Engineer: The target is an LSM domain-containing protein from Lentilactobacillus.

Target sequence: MTTTSSQFISVLMKAFLHKQMVSVELTDSHLSGSVIGIRDSQLFLQTLDKQITKIPLDQIKSAKVL

Starting antibody Fv, numbered sequentially along each chain: VH: EVQLVESGGGLVQPGGSLRLSCAASGFTFSSYSMSWVRQAPGKGLEWVSLITSDIDITYYADSVKGRFTISRDNSKNTLYLQMNSLRAEDTAVYYCARLASGSGSSAFDVWGQGTLVTVSS VL: DIQMTQSPSSLSASVGDRVTITCQASQDIDSYLNWYQQKPGKAPKLLIYDASTLHTGVPSRFSGSGSGTDFTFTISSLQPEDIATYYCQQVLNISLTFGQGTKVEIK

Predicted structure:
Amino acid sequence: MTTTSSQFISVLMKAFLHKQMVSVELTDSHLSGSVIGIRDSQLFLQTLDKQITKIPLDQIKSAKVL
Amino acid sequence: EVQLVESGGGLVQPGGSLRLSCAASGFTFSSYSMSWVRQAPGKGLEWVSLITSDIDITYYADSVKGRFTISRDNSKNTLYLQMNSLRAEDTAVYYCARLASGSGSSAFDVWGQGTLVTVSS
Amino acid sequence: DIQMTQSPSSLSASVGDRVTITCQASQDIDSYLNWYQQKPGKAPKLLIYDASTLHTGVPSRFSGSGSGTDFTFTISSLQPEDIATYYCQQVLNISLTFGQGTKVEIK
């Protein structure tokens, strides 16, 4: 539920503040990039191709700082 | 040469509104997250709000959520704080600060001189 | 929110004394801690980031140490121009909490 989503927020906010790259695991894929921020329960991630992708927090299975 | 200059402070009655500005110069303003930090007379520093550099994603301290709105105009190198529903406890010097971030660290490395907001009947 | 508690709230020392200020976080913040100096009537100035790294141009008499929850800021030999209030700040999360400050005076 919301508890599962919230366990990644501290890692992602740390990465945002310190401009650290992250890897996020989704159902069938991984995305890596720079955290732009979190808003409305969505992660805004800028991937290496400079595109900004919005990822709902509840779709994230794991997140780690690279 | 890097400089932040706040303006717009003043005396306002409780329930009133005020808009602060912060003029930036000497650096690429659009590349930095920017923040407001306040200090009540004789008291310590309190973080108020932050706005990101790439998309305008905003964060607020609980004490000002719903009442204050941070914004920026990159074409004018200016940061703003719209303060509504002001209370006596909002009385403070308001500082504009630049967030320097990189390689696992961040800090407010540039500060303006501050602008005083007094909320009093 | 992460609370930051500084000790002492104020101190008086003589020129040349070693001054030590501590900062305690309510939870583990790794090394995500900064120190600022604020002279009377002036804006704060960054001294130390990442717990122990001196910001450019900061005199070497200033130092910081610690990690986790307990941090120490030291002025190795107090100078008259060091009269100020010193603040720690956690930067682990977006609450960006400052300590309450430590006022340093010359006796």

Analyst: All structures and effects on binding here are computed predictions, not measurements.

Engineer: The first round is VL Y32N, in CDR-L1. The tyrosine lies against the target's K14 and H18. What happens?

Analyst: It comes out far behind in the prediction, with no reliable pose. Asparagine probably cannot replace the broad ring that covers both side chains.

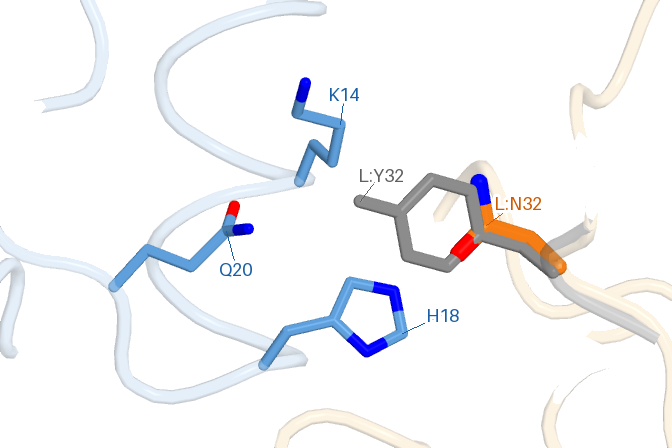
VL Y32N overlaid on the parent's pose near K14, H18 and Q20, with the old side chain gray, the new one orange and target residues blue. The close-ups each come from a single predicted structure, whose polar contacts are dashed; the text goes by what most predictions agree on, which may be fewer bonds.

Engineer: What about VH D54T + VL L96D? The CDR-H2 aspartate touches target I36, and the CDR-L3 leucine touches target L17.

Analyst: The pair falls far behind, and the binder cannot be placed confidently. Putting a charge against L17 looks costly, but the two effects aren't separated.

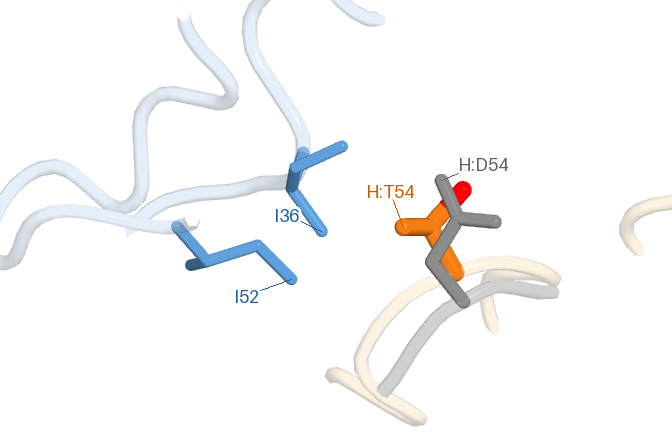
VH D54T on the parent's pose, beside target I36 and I52.

Engineer: VH S106, in CDR-H3, touches target L17 and H18 and hydrogen-bonds to L17's backbone. How does S106I fare?

Analyst: The prediction puts it far behind, without a dependable pose. Isoleucine lacks the hydroxyl, and its branched bulk may crowd this spot.

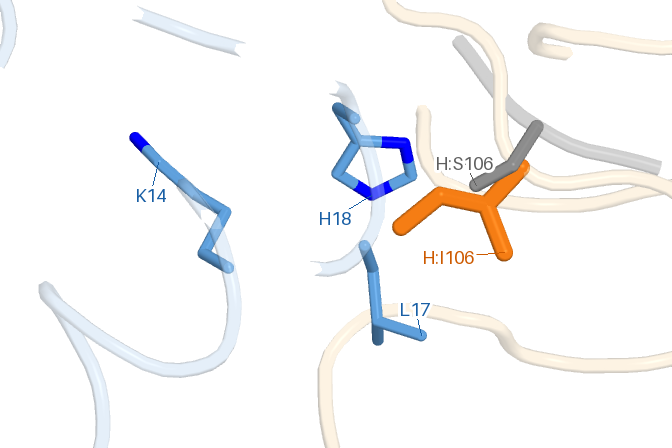
VH S106I on the parent's pose, near target K14, L17 and H18.

Engineer: And VH D54M alone, replacing the aspartate against target I36?

Analyst: That comes out ahead and becomes the parent. Methionine keeps the I36 contact, and a flexible nonpolar chain plausibly suits that neighbor better than a charge.

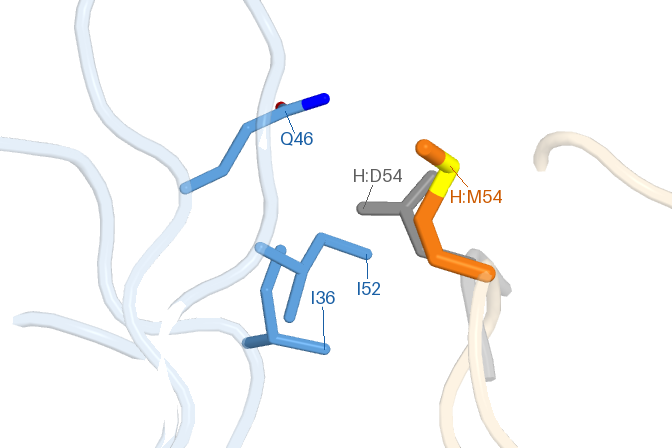
VH D54M with target I36, Q46 and I52.

Engineer: VL S95P changes a CDR-L3 serine with no consistent target contact. Does it matter?

Analyst: It lands behind the parent. Proline makes no steady contact either, while VH S101 gains a hydrogen bond to target L17's backbone and touches K19. Those contacts don't explain the setback.

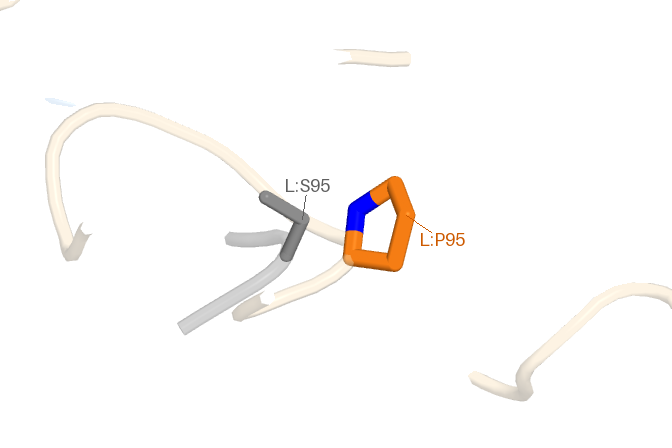
VL S95P, with no target residue close enough to draw.

Engineer: VH Y59, in CDR-H2, rests on target M13 and hydrogen-bonds to the backbone of I38. What does Y59L do?

Analyst: It drops far behind, leaving the pose uncertain. Leucine gives up both ring and hydroxyl, and either could matter.

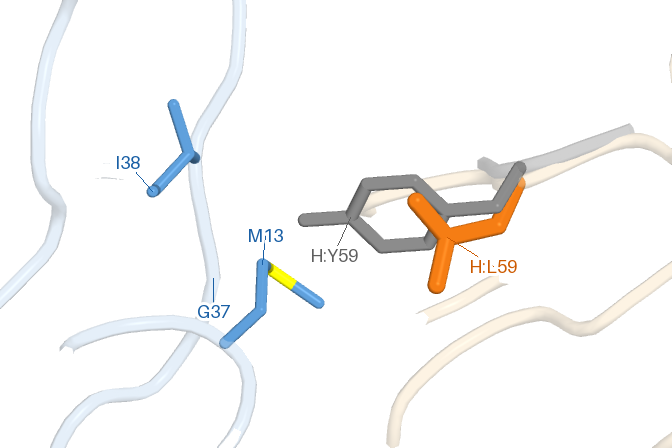
VH Y59L on the parent's pose, near target M13, G37 and I38.

Engineer: Next is VH G102Q + VH S103D + VL Y32S. The CDR-H3 residues graze target K19 and H18, respectively. The tyrosine covers K14 and H18 and, in this parent, hydrogen-bonds to Q20.

Analyst: Together they come out far behind. Neither new VH residue holds a contact. VL S32 hydrogen-bonds to target H18, but the ring's packing is gone, as is VL V91's against H18. Losing the ring is a likely contributor, given Y32N.

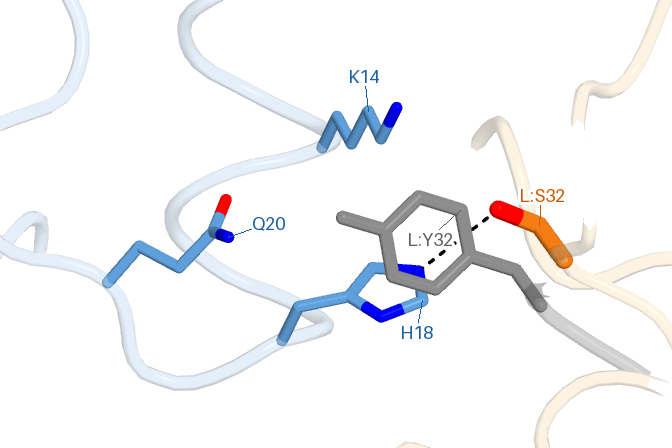
VL Y32S with target K14, H18 and Q20.

Engineer: How about VH S53G, where the CDR-H2 serine only brushes target I36?

Analyst: It comes out behind. Glycine brushes I36 too, so the contacts offer no explanation. The loop may become too flexible.

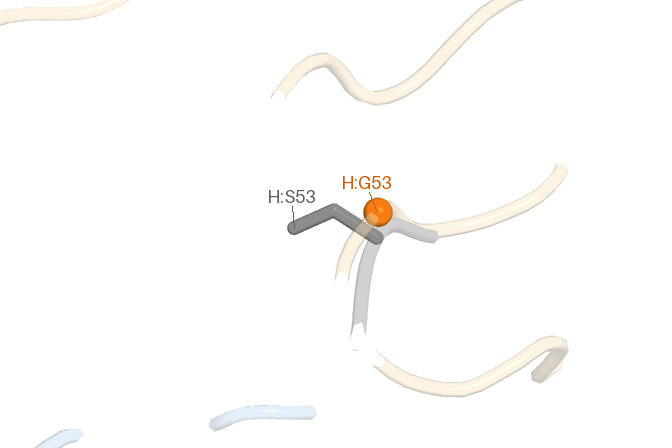
VH S53G, with no target residue within drawing range.

Engineer: VH Y59F keeps the ring that meets target M13 but removes the hydroxyl that bonds to I38. What is predicted?

Analyst: It is far behind, with no trustworthy pose. Since only the hydroxyl differs, that hydrogen bond appears to be an anchor.

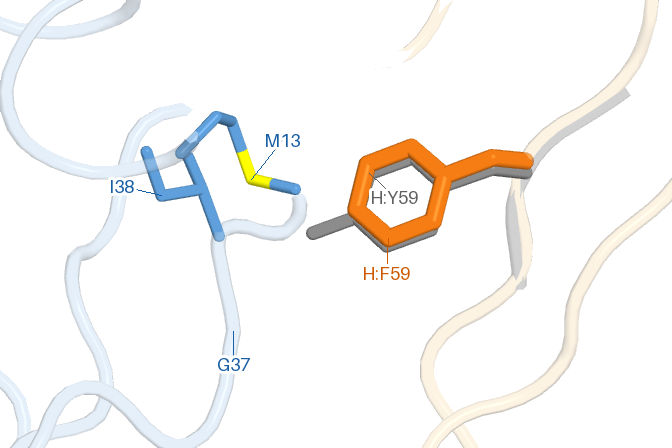
VH Y59F near target M13, G37 and I38.

Engineer: And VH Y59W, a larger ring at the same M13 and I38 contacts?

Analyst: This too falls far behind, without a settled pose. Tryptophan can donate a hydrogen bond, but presumably not from where tyrosine's hydroxyl sits.

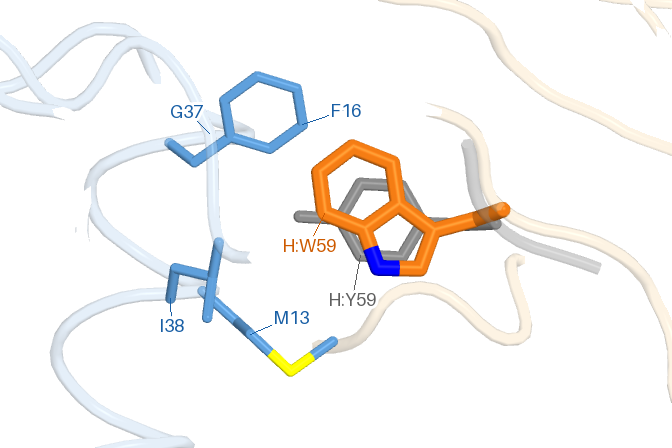
VH Y59W near target M13, F16, G37 and I38.

Engineer: Take VH T52F + VL L92Q. The CDR-H2 threonine touches target F16, and the CDR-L3 leucine touches K14.

Analyst: The prediction places them behind, and the pose shifts. VH F52 meets target M13 and F16, while VL Q92 only skims K14 and H18. VH I55 gains M13 and F16 but loses I52, VH M54 trades I36 for a backbone bond to I38, and VH L50 leaves F16. The bulky ring may force this rearrangement, though it isn't tested alone.

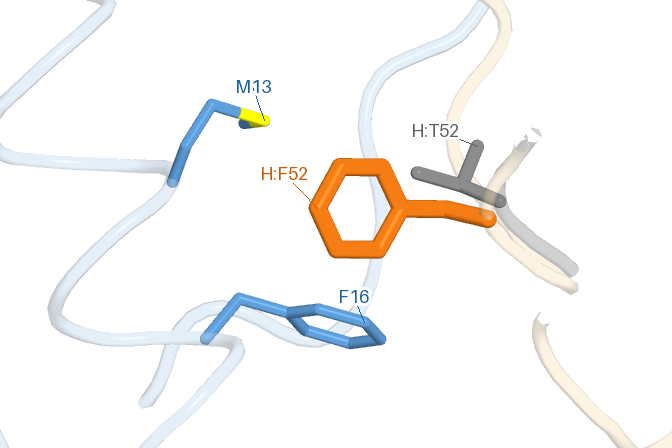
VH T52F near target M13 and F16, with the parent overlaid on the new pose.

Engineer: VH S33, in CDR-H1, hardly reaches target F16. What about S33I?

Analyst: It comes out ahead and is carried forward. Isoleucine packs against F16, probably filling nonpolar space that serine left open.

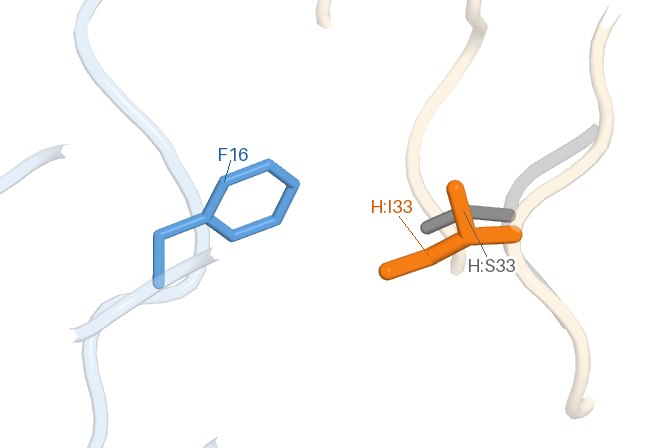
VH S33I beside target F16.

Engineer: Now VH G104T + VH S106Q. The glycine makes a backbone-to-backbone hydrogen bond with target H18, and the serine bonds to L17's backbone and touches both residues.

Analyst: These end up far behind. VH T104 has no stable contact, VH Q106 keeps only H18, and VH S105 loses its bond to target K19. A new salt bridge from VL D30 to target K14 and contact between VH I57 and I36 don't compensate. CDR-H3 seems to need small residues here to approach the target's backbone.

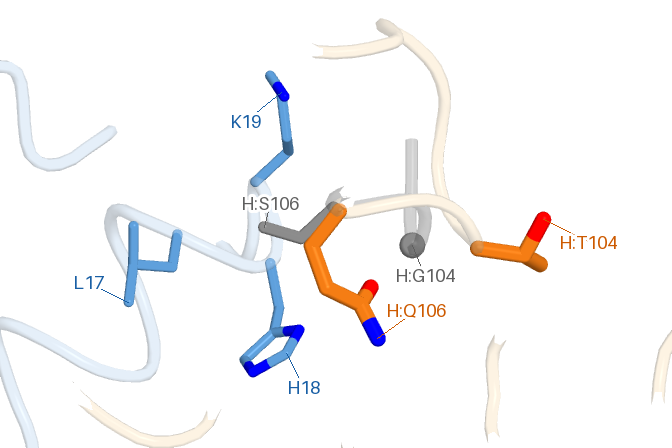
VH G104T + VH S106Q with target L17, H18 and K19.

Engineer: What of VH I57A + VH G102I + VL N93G? The CDR-H2 isoleucine lies over target G37, R39 and F44. The glycine grazes K19, and the CDR-L3 asparagine grazes L17.

Analyst: The trio comes out far behind, with no convincing pose. Trimming VH I57 removes the most packing, but any of the three could contribute.

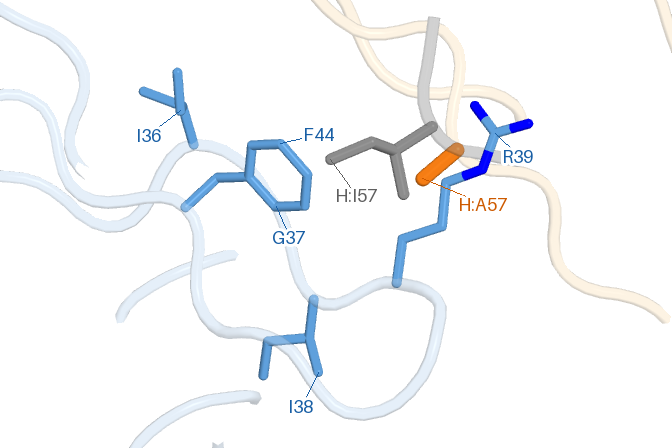
VH I57A near target I36, G37, I38, R39 and F44.

Engineer: Consider VH S53F + VH M54F. The serine brushes target I36, and the methionine now rests on Q46.

Analyst: Far behind, in the prediction. The rings merely repeat those contacts. VH I57 gains target I36 and VH Y59 gains F16, but hydrogen bonds from VH D56 to R39 and VL Y32 to Q20 disappear. Two adjacent rings may distort the loop.

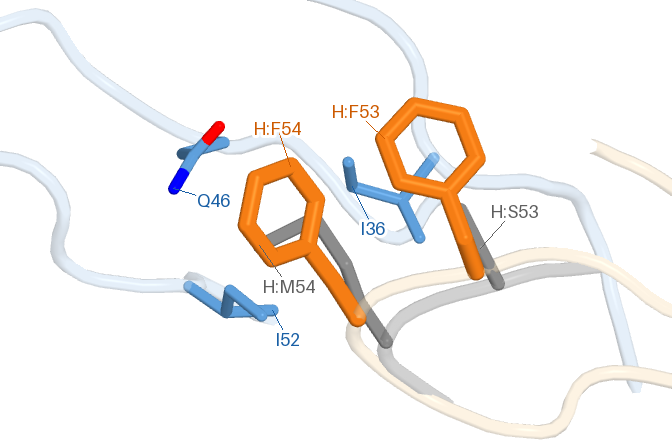
VH S53F + VH M54F with target I36, Q46 and I52.

Engineer: How about VH T52S + VL L92D, where threonine meets target F16 and leucine meets K14?

Analyst: This pair comes out ahead, giving a new parent. VH S52 retains F16, which VH Y59 also reaches, and VL D92 forms a salt bridge with K14. Hydrogen bonds move too: VH S31 replaces VH A100 and S105 at target K19, and VH S101 bonds to L17's backbone as VH S106 stops packing there. Charge pairing is an appealing explanation, but neither substitution is isolated.

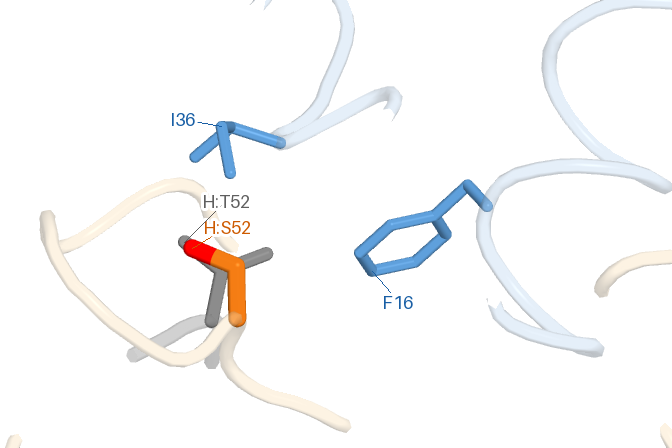
VH T52S with target F16 and I36.

Engineer: Then VH S53D + VH I55L + VH S105T? The serines lightly touch target I36 and H18, respectively, and the CDR-H2 isoleucine sits against I36, F44 and I52.

Analyst: The prediction puts them ahead, and all three are kept. VH D53 forms a salt bridge with target K19. VH L55 keeps the nonpolar contacts and takes over VH D56's backbone bond to R39, while VH T105 still just grazes H18. VH I57 gains I36 and VL I94 gains L17, though VH S106 stops packing against H18. The salt bridge plausibly helps, but credit belongs to the set.

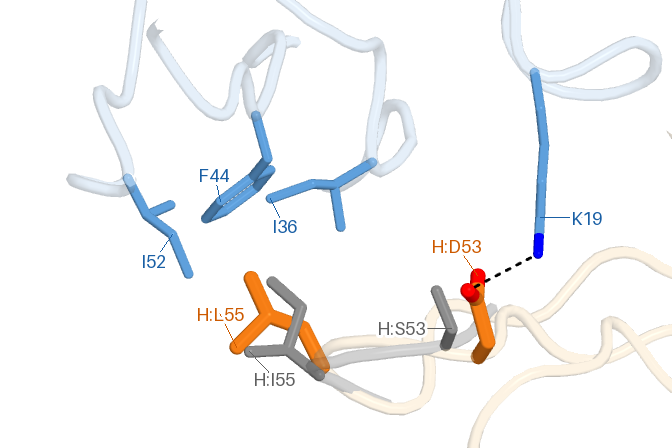
VH S53D + VH I55L with target K19, I36, F44 and I52.

Engineer: And VH I57N? That isoleucine now spans target I36, G37, R39 and F44.

Analyst: It comes out behind. Asparagine hydrogen-bonds to R39 and I36's backbone and still touches G37, but no longer packs against I36 or F44. Polar bonds apparently don't repay the lost hydrophobic contact.

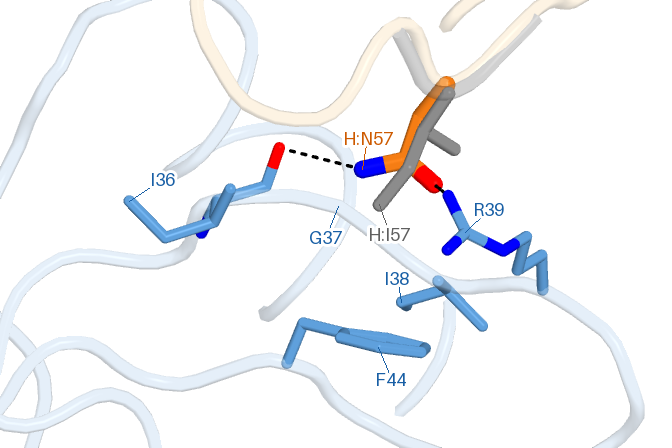
VH I57N with target I36, G37, I38, R39 and F44.

Engineer: Which design is best overall?

Analyst: The one carrying VH S33I + T52S + S53D + D54M + I55L + S105T and VL L92D. It comes out far ahead of the start, with a confidently predicted interface.

Its sequence: VH: EVQLVESGGGLVQPGGSLRLSCAASGFTFSSYIMSWVRQAPGKGLEWVSLISDMLDITYYADSVKGRFTISRDNSKNTLYLQMNSLRAEDTAVYYCARLASGSGTSAFDVWGQGTLVTVSS VL: DIQMTQSPSSLSASVGDRVTITCQASQDIDSYLNWYQQKPGKAPKLLIYDASTLHTGVPSRFSGSGSGTDFTFTISSLQPEDIATYYCQQVDNISLTFGQGTKVEIK

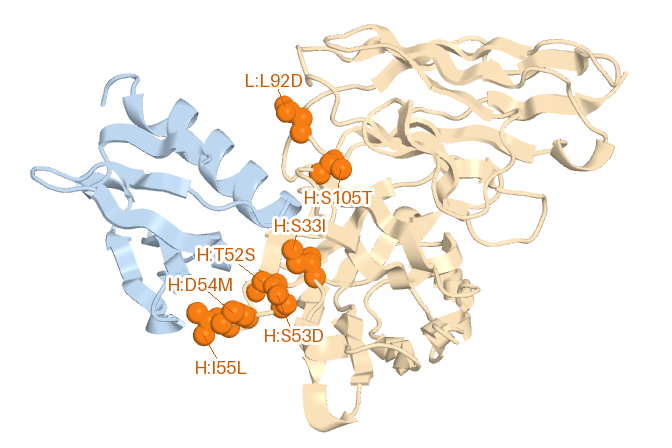
The final complex, with the target pale blue, the binder pale orange and the substituted side chains as orange spheres.

Engineer: So what does this target want from a binder?

Analyst: The predictions favor nonpolar cover on two patches. On the target's helix, VH I33 and L50 meet F16, while VL I94 and L96 meet L17. Around its strands, VH M54, L55 and I57 share I36, Q46, F44 and I52.

They also favor two tyrosines: VH Y59, whose hydroxyl reaches target I38's backbone, and VL Y32, across K14 and H18. Small residues suit VH 52, 104 and 106. Aspartates at VH 53 and VL 92 pair with target K19 and K14, although each arrives with other substitutions.

They weigh against replacing either tyrosine, enlarging VH S106, making VH I57 polar, or putting glycine at VH 53 or proline at VL 95. Combinations that place rings at VH 52 to 54 or a charge against target L17 also fare poorly.